# Reshaping a nanobody against an XRE family transcriptional regulator

The target was an XRE family transcriptional regulator: MPYSQDIIDKIGETPKSLGNQLGRWAIYHDFSVVRIAKALGVTRQTVYNWFLGKDIFPAYRDRAEWMLKILQSSHNAEDAWRKVCKDLNLEP

The starting nanobody, numbered sequentially along its chain, was: EVQLVESGGGVVQPGGSLRLSCVASRITSSIWFMAWYRQTPGNQRDWLATIVDEDDTAYADSVKGRFTVSRDNAKNTVYLQMNSLRPEDTALYYCRDGINRYWGQGTLVTVSS

The predicted pose of the binder on its target:
């Protein structure tokens, strides 16, 4: 599902942070918030708040960085999800 | 609608360098992402590099360390600096808008003795 232009614009207007960077790469790959929330064990609202600059609690920081590295090294959304599922030992 | 024009291609010897440019016009979003691809005859376009912000980039393993993507927002231009060029880098090089998925027409790079 593509991100709405409203969300894209809000993320573009948000100062740089780990969460904002994650949002930019999620938009680039059209990688859904639902998948990020599932992989990180948080709510969709938490992920959106991170994209918009809310601080990531230390307990989630390493996993957010891991997700970012996967998105940065992946060819597309499905390639990224395959890597996530492999790393977390989840069924596709 | 976004229009993309690549330039800077040419003929270069192995080990040489080229700098490609991609000029984007009619950008209407506060955010713009750009990527470089290349294509040889009979093959799919291969991703090379992506830039989602001035200091936020990613590279394919085949070009990491040799190619650098950058952008100049004042000129609406994205660059691909290509160093240590090899005959295998011979291809038609494309830029692509990462939001609206538009392609440019390409610029030809030939690496030969």
């Amino acid at each position: 599902m593509p991100y709405s232009q409203d969300i894209i614009d809000k993320i573009g207007e948000t100062p740089k942070s780990l969460g904002n960077q994650l949002g930019r790469w999620a938009i680039y790959h059209d990688f859904s918030v639902v998948r990020i929330a599932k992989a990180l064990g948080v709510t969709r609202q938490t992920v959106y708040n991170w994209f918009l600059g809310k601080d990531i609690f230390p307990a989630y920081r390493d996993r957010a960085e891991w997700m970012l590295k996967i998105l940065q090294s992946s060819h597309n959304a499905e390639d990224a999800w395959r890597k996530v599922c492999k790393d977390l030992n989840l069924e596709p | 609608e976004v229009q993309l024009v690549e330039s800077g291609g040419g003929v270069v010897q192995p080990g040489g360098s080229l700098r490609l440019s991609c000029v984007a016009s009619r950008i209407t979003s506060s955010i713009w992402f750009m990527a470089w691809y290349r294509q040889t005859p009979g093959n799919q376009r291969d991703w090379l590099a992506t830039i989602v912000d001035e200091d936020d980039t990613a590279y394919a393993d085949s070009v990491k360390g040799r190619f650098t993507v950058s952008r100049d927002n004042a000129k609406n231009t994205v660059y691909l600096q290509m160093n240590s060029l090899r005959p295998e880098d011979t291809a038609l090089y494309y830029c692509r808008d990462g939001i609206n998925r538009y392609w440019g027409q390409g610029t030809l790079v030939t690496v030969s003795s």

Nothing here was measured at the bench: every structure and every effect came from a computational prediction.

## 1. Positions 50 and 55

We begin in the nanobody's CDR2 loop, with T to V at position 50 and D to L at position 55. T50 lay against target W25 and Y28 and hydrogen-bonded to Y28, while D55 formed a salt bridge with target K16.

The pair was computed to be strongly unfavorable, and the nanobody could no longer be placed reliably. Valine is about threonine's size but lacks its hydroxyl, and leucine has no charge, so either missing polar interaction could have mattered.

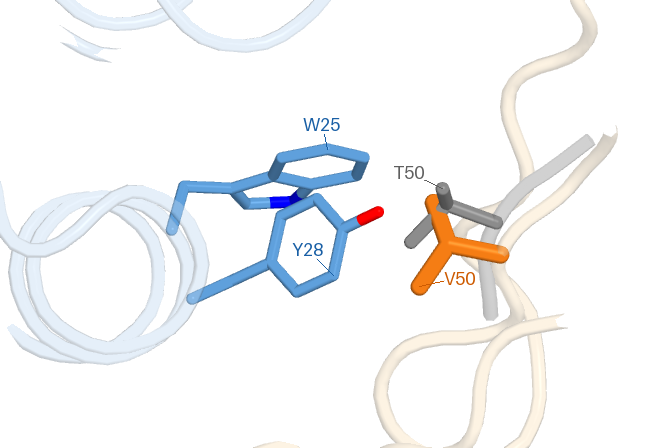
T to V at position 50 beside target W25 and Y28, with the old side chain gray, the new one orange and target residues blue. These views use one predicted model apiece and draw its polar contacts as dashes; a bond that most other predictions lack is treated as absent in the text.

## 2. Positions 31 and 33

Now to CDR1, with I to E at position 31 and F to L at position 33. I31 rested on target I8, G12 and R24, and F33 on target R24, I27 and Y28.

This variant was also computed to be highly unfavorable, with no dependable placement. A charge on a largely nonpolar patch was a plausible cause, although the leucine may have contributed.

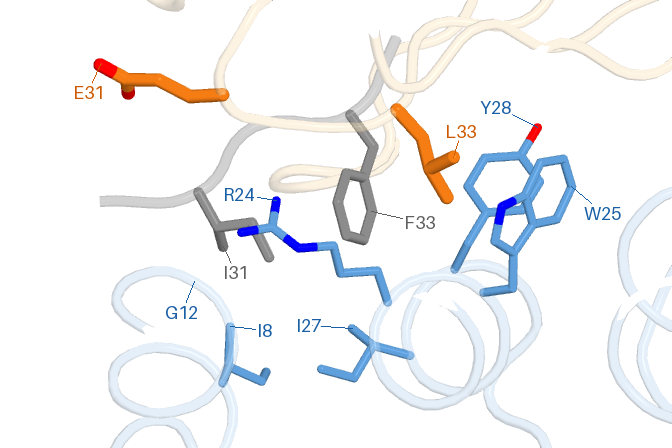
I to E at position 31 and F to L at position 33, with target I8, G12, R24, I27 and Y28.

## 3. Position 52

Next came V to I at position 52. The valine sat against target R24, W25 and Y28, and its backbone hydrogen-bonded to R24.

The change was computed to be favorable, and this variant became the current lead. Isoleucine kept the same neighbors, although the backbone bond disappeared and binder I31 let go of target R24. The extra carbon probably filled the space beside the aromatic rings more fully.

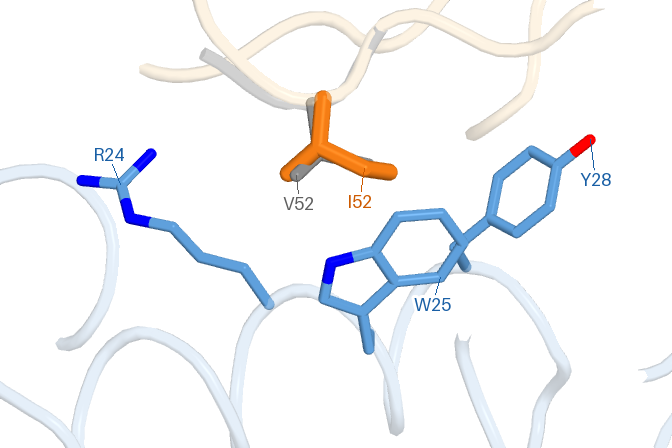
V to I at position 52, with target R24, W25 and Y28.

## 4. Positions 29 and 50

On that new background came S to R at position 29 and T to R at position 50. S29 only grazed target Q5, I8 and D9, whereas T50 was tucked against target W25 and Y28, hydrogen-bonding to the latter.

The result was computed to be strongly unfavorable, and no trustworthy complex emerged. Arginine was probably too large for the threonine's place, though position 29 may have shared the blame.

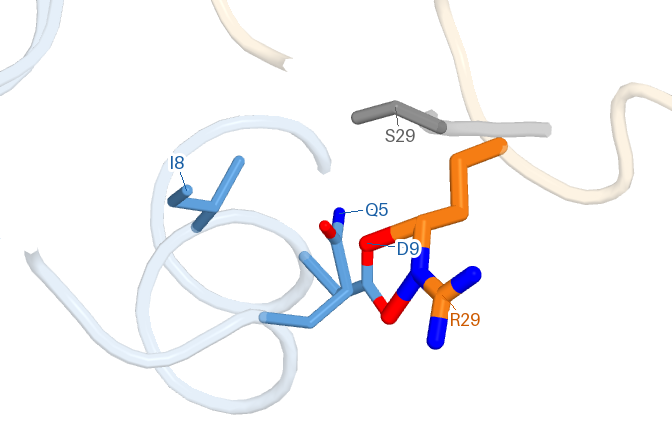
S to R at position 29, with target Q5, I8 and D9.

## 5. Positions 29 and 52

What about S to I at position 29 with I to L at position 52? The serine skimmed target Q5, I8 and D9, and the isoleucine pressed on target R24, W25 and Y28.

Together they were computed to be very unfavorable, leaving the binding geometry uncertain. Leucine branches farther from the backbone than valine or isoleucine and may have fitted poorly, or position 29 may have resisted the added bulk.

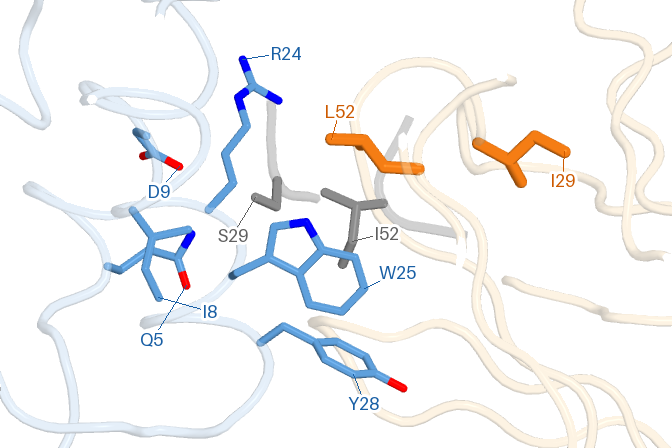
S to I at position 29 and I to L at position 52, with target Q5, I8, D9, R24, W25 and Y28.

## 6. Position 29

Here that serine was replaced alone, S to P at position 29. As before, it had only brushed target Q5, I8 and D9.

Proline was computed to be strongly unfavorable. It made no lasting contact, while binder I99 came to rest on target I8. The contacts did not explain so large a loss; perhaps proline's rigid backbone distorted CDR1.

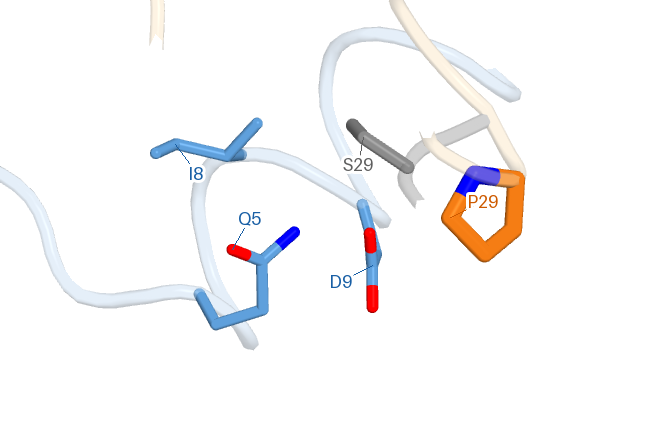
S to P at position 29, with target Q5, I8 and D9.

## 7. Positions 33 and 58

Two side chains now shrank, with F to I at position 33 and A to G at position 58. F33 spanned target R24, I27 and Y28, and A58 touched target W25.

This combination was computed to be favorable and became the current lead. I33 kept only target Y28, and G58 made little contact. Elsewhere, the binder's framework W47 settled on target S73 and S74, and binder I31 regained target R24, though I52 left Y28. The smaller residues may have let the nanobody seat differently, but neither could be credited alone.

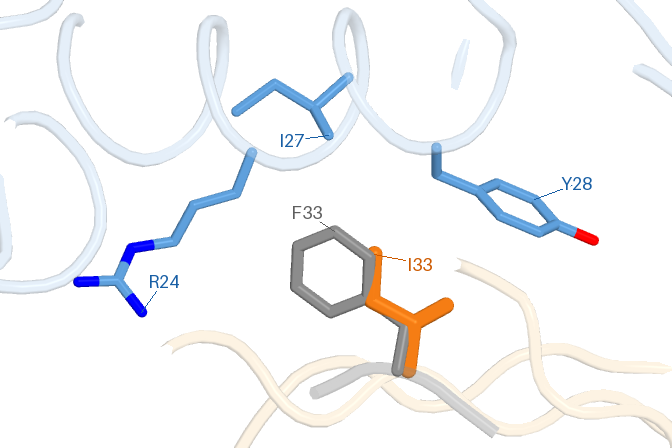
F to I at position 33, with target R24, I27 and Y28.

## 8. Positions 29 and 59

This variant carried S to A at position 29 and Y to E at position 59. S29 lay just within reach of target I8, and Y59 shared a backbone-to-backbone hydrogen bond with target Q72.

The pair was computed to be neutral and was not kept. A29 had no stable partner, E59 only grazed target Q72 and S73, and binder S30 gained packing and a hydrogen bond with target D9. That gain may have offset the lost backbone bond.

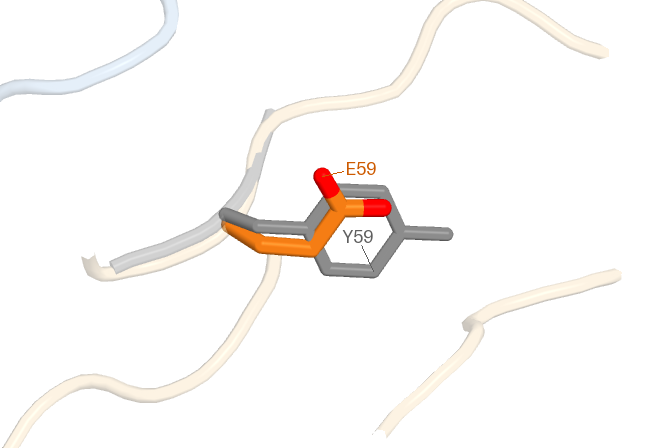
Y to E at position 59, with no target residue near enough to draw.

## 9. Positions 29 and 101

Consider S to F at position 29 with R to L at position 101, in CDR3. S29 brushed target I8, and R101 hydrogen-bonded to the backbone of target Y28.

These changes were computed to be unfavorable. Neither new side chain held on to the target. Leucine could not supply arginine's hydrogen bond, which may have mattered here, but a bulky ring at position 29 was just as plausible a cause.

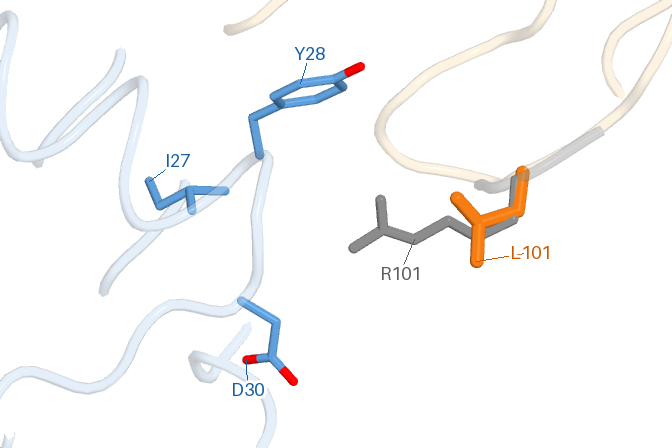
R to L at position 101, with target I27, Y28 and D30.

## 10. Positions 52 and 101

Then came I to E at position 52 and R to K at position 101. I52 leaned on target R24 and W25, while R101 bonded to the backbone of target Y28.

The variant was computed to be highly unfavorable. E52 kept its neighbors and formed salt bridges with target K16 and R24, while K101 hardly reached Y28. But the binder's other acids were reshuffled: D53 traded target R24 for K16, D55 lost K16, and D56 gained K16 while losing its packing on Q21. Glutamate probably competed for partners already taken, at a site better suited to a hydrocarbon.

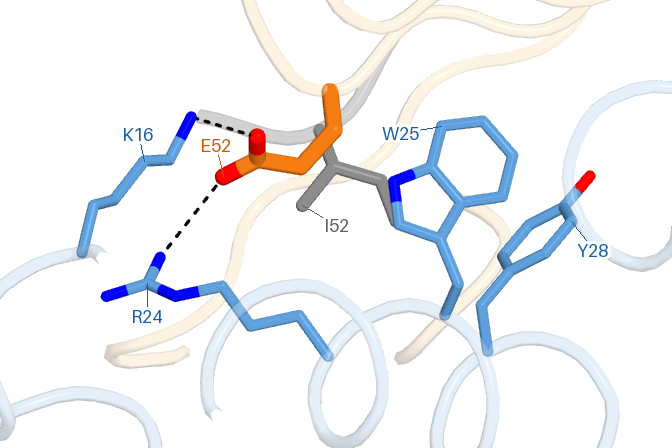
I to E at position 52, with target K16, R24, W25 and Y28.

## 11. Positions 32 and 34

Back in CDR1, the changes were W to R at position 32 and M to T at position 34. Neither old residue was in regular contact with the target.

The pair was computed to be favorable and gave us the current lead. The new residues also stayed off the target, yet binder A35 now packed against target Y28, W47 hydrogen-bonded to that tyrosine, and D53 leaned on target K16. Binder I31 lost target I8, and D55 lost its bridge to K16. The benefit was presumably indirect, perhaps through a shift in the loop.

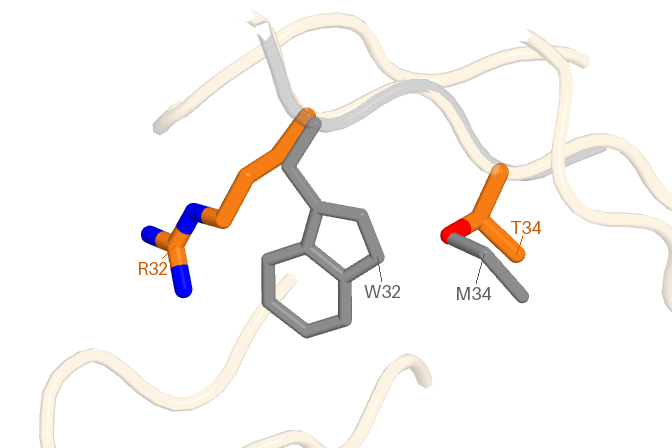
W to R at position 32 and M to T at position 34, with no target residue close enough to show.

## 12. Positions 54 and 101

Both of the next changes preserved charge: E to D at position 54 and R to K at position 101. E54 skimmed target K16, and R101 by now only brushed target I27, Y28 and D30.

The effect was computed to be neutral, so the current lead stood. D54 had no consistent contact, and K101 just reached target Y28. Apparently neither position had much to lose.

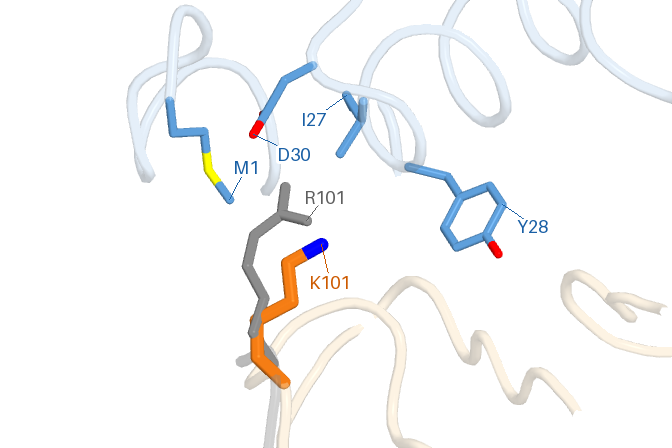
R to K at position 101, with target M1, I27, Y28 and D30.

## 13. Positions 31 and 58

Now take I to L at position 31 and G to S at position 58. I31 sat on target G12 and R24, and G58 lay lightly beside target W25 and Q72.

This was computed to be strongly unfavorable. L31 moved onto target I8, I11 and I27, with a backbone hydrogen bond to R24, and S58 met target W25 and bonded to Q72's backbone. However, binder W47 lost its hold on target Y28, S73 and S74. The new local contacts seem to have cost more valuable framework ones.

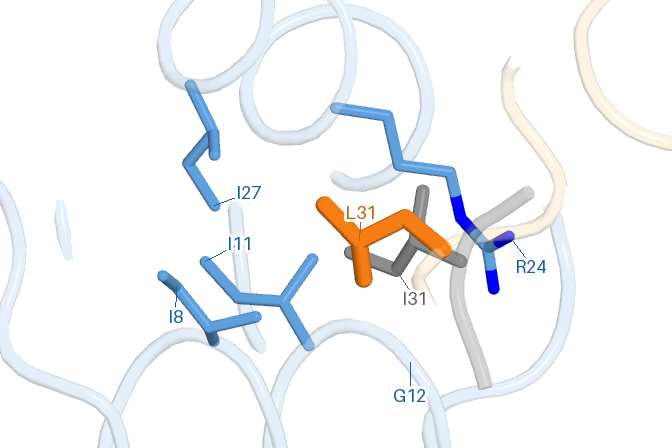
I to L at position 31, with target I8, I11, G12, R24 and I27.

## 14. Position 54

E to D at position 54 returned, this time alone. The glutamate had made only glancing contact with target K16.

It was computed to make no real difference and was not retained. The aspartate stayed clear of the target, while binder D55 regained its bridge to target K16 and D53 stopped packing there. That lysine seemed able to change partners at little cost.

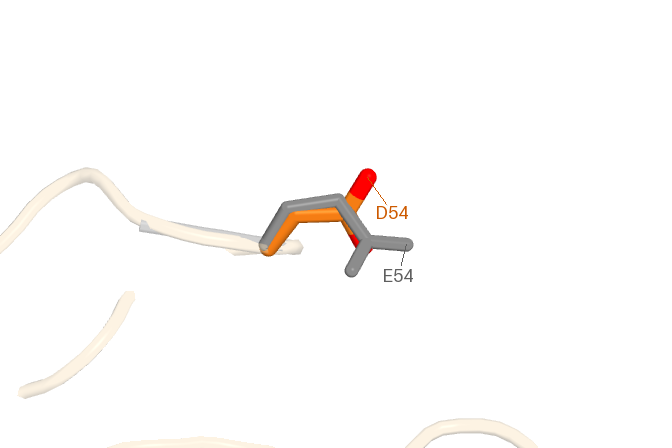
E to D at position 54, with no target residue within drawing range.

## 15. Position 53

Next door, the change was D to Y at position 53. The aspartate rested against target K16 and formed a salt bridge with R24.

Tyrosine was computed to be very unfavorable. It packed against target G12 and R24 and hydrogen-bonded to I8's backbone, while binder S30 lost target G12 and I31 lost R24. Most likely the ring both sacrificed the charge pair and crowded CDR1 out of place.

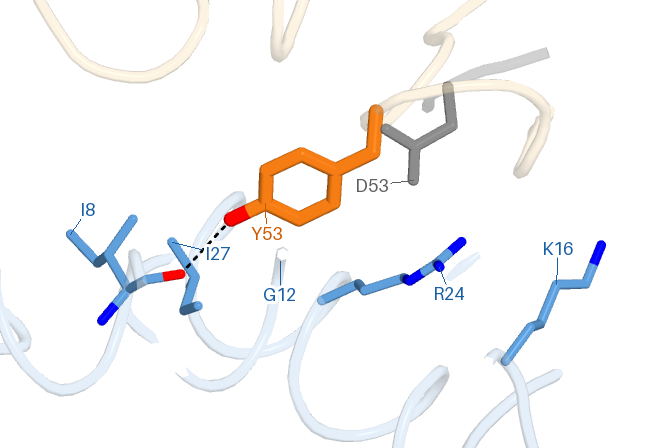
D to Y at position 53, with target I8, G12, K16, R24 and I27.

## 16. Positions 58 and 98

Two glycines acquired side chains, with G to E at position 58 and G to N at position 98. G58 had grazed target W25 and Q72, and G98, in CDR3, target Y28.

The variant was computed to be strongly unfavorable and could not be positioned with confidence. Either glycine may have provided clearance, or a backbone shape, that a larger residue could not.

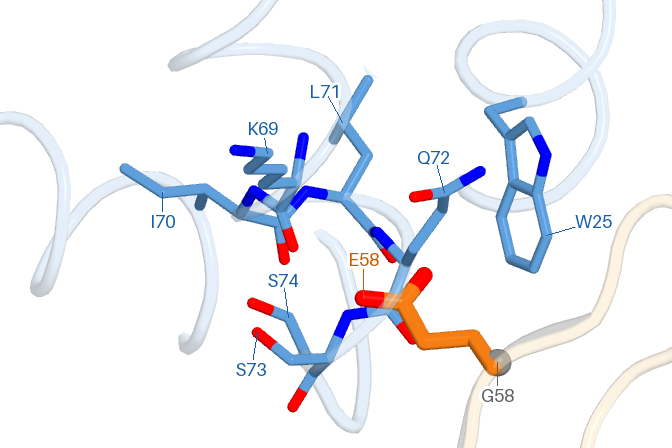
G to E at position 58, overlaid on the current lead's pose, with target W25 and K69 through S74.

## 17. Positions 30 and 35

Here we had S to D at position 30 and A to G at position 35. S30 touched target G12, and A35 touched target Y28.

The outcome was computed to be neutral, leaving the current lead in place. D30 kept target G12 but sat near the like-charged E13. G35 largely released target Y28, which gained a hydrogen bond from binder Y37, so gains and losses may have balanced.

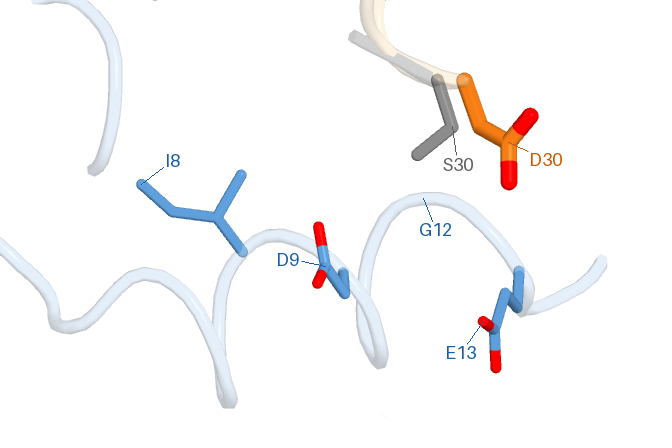
S to D at position 30, with target I8, D9, G12 and E13.

## 18. Position 56

What would D to E at position 56 do? The aspartate hydrogen-bonded to target Q21, W25 and Q72, and also packed against Q21 and W25.

The longer acid was computed to be unfavorable. It kept the packing but hydrogen-bonded only to target W25. Binder A35 and W47 also lost their interactions with target Y28, although I52 regained contact there. The extra carbon probably pushed the carboxylate out of register with its partners.

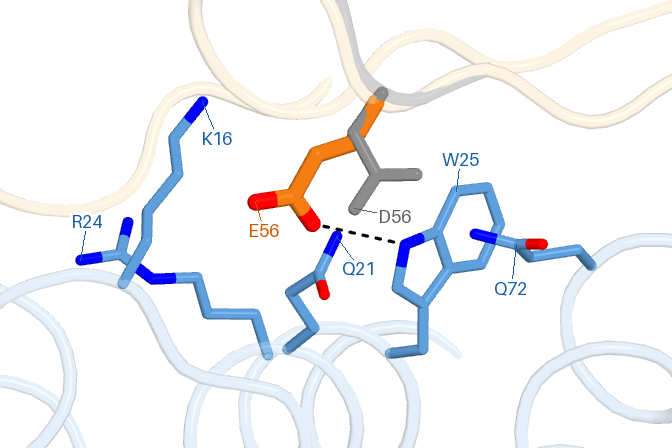
D to E at position 56, with target K16, Q21, R24, W25 and Q72.

## 19. Positions 53 and 101

This variant combined D to E at position 53 with R to S at position 101. D53 touched target K16 and paired with R24, while R101 skimmed target I27, Y28 and D30.

The pair was computed to be neutral and was not carried forward. E53 preserved the salt bridge to target R24, S101 made no lasting contact, and CDR1 picked up target I8 and D9. At position 53, charge appeared to matter more than exact length.

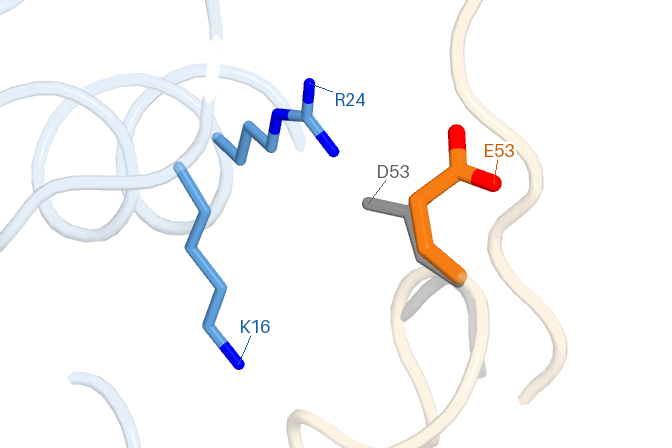
D to E at position 53, with target K16 and R24.

## What the predictions favored

The best design was variant 11, computed to be far more favorable than the start. It carried W to R at position 32, F to I at position 33, M to T at position 34, V to I at position 52 and A to G at position 58.

Its sequence was: EVQLVESGGGVVQPGGSLRLSCVASRITSSIRITAWYRQTPGNQRDWLATIIDEDDTGYADSVKGRFTVSRDNAKNTVYLQMNSLRPEDTALYYCRDGINRYWGQGTLVTVSS

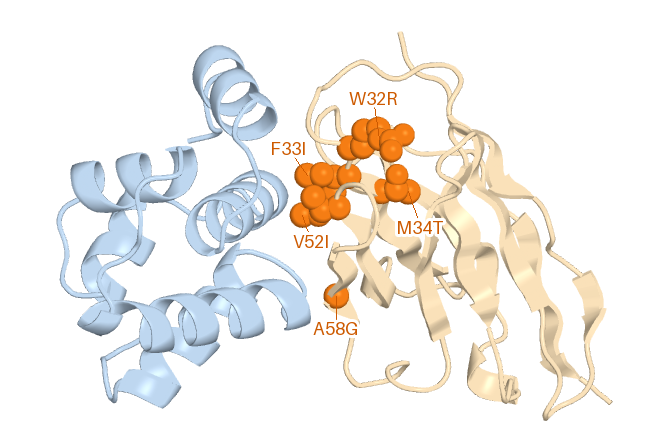
The whole final complex, with the target pale blue, the binder pale orange and side chains that differ from the start as orange spheres.

So what did this target want? The predicted interface centered on a target helix bearing R24, W25 and Y28. Against it, the predictions favored compact, branched hydrocarbons: isoleucine at binder position 52 and, on less direct evidence, at 31 and 33. Binder T50 and W47 hydrogen-bonded to target Y28, with A35 packed alongside. W47 also lay on target S73, S74 and H75, an arrangement that glycine at position 58 may have permitted.

Around that core, the predictions favored an acid of either length at binder position 53, facing target R24, and the shorter aspartate at 56, facing target Q21, W25 and Q72. Binder positions 54 and 101 were more forgiving in the best design, and the paired changes at 32 and 34 helped without direct contact.

The predictions argued against proline at binder position 29 and tyrosine at 53. From paired changes only, they also argued against charge at 31 or 52, replacing T50, and enlarging G58. Above all, they favored preserving the overall fit, since several variants gained new contacts, displaced established ones and fared much worse.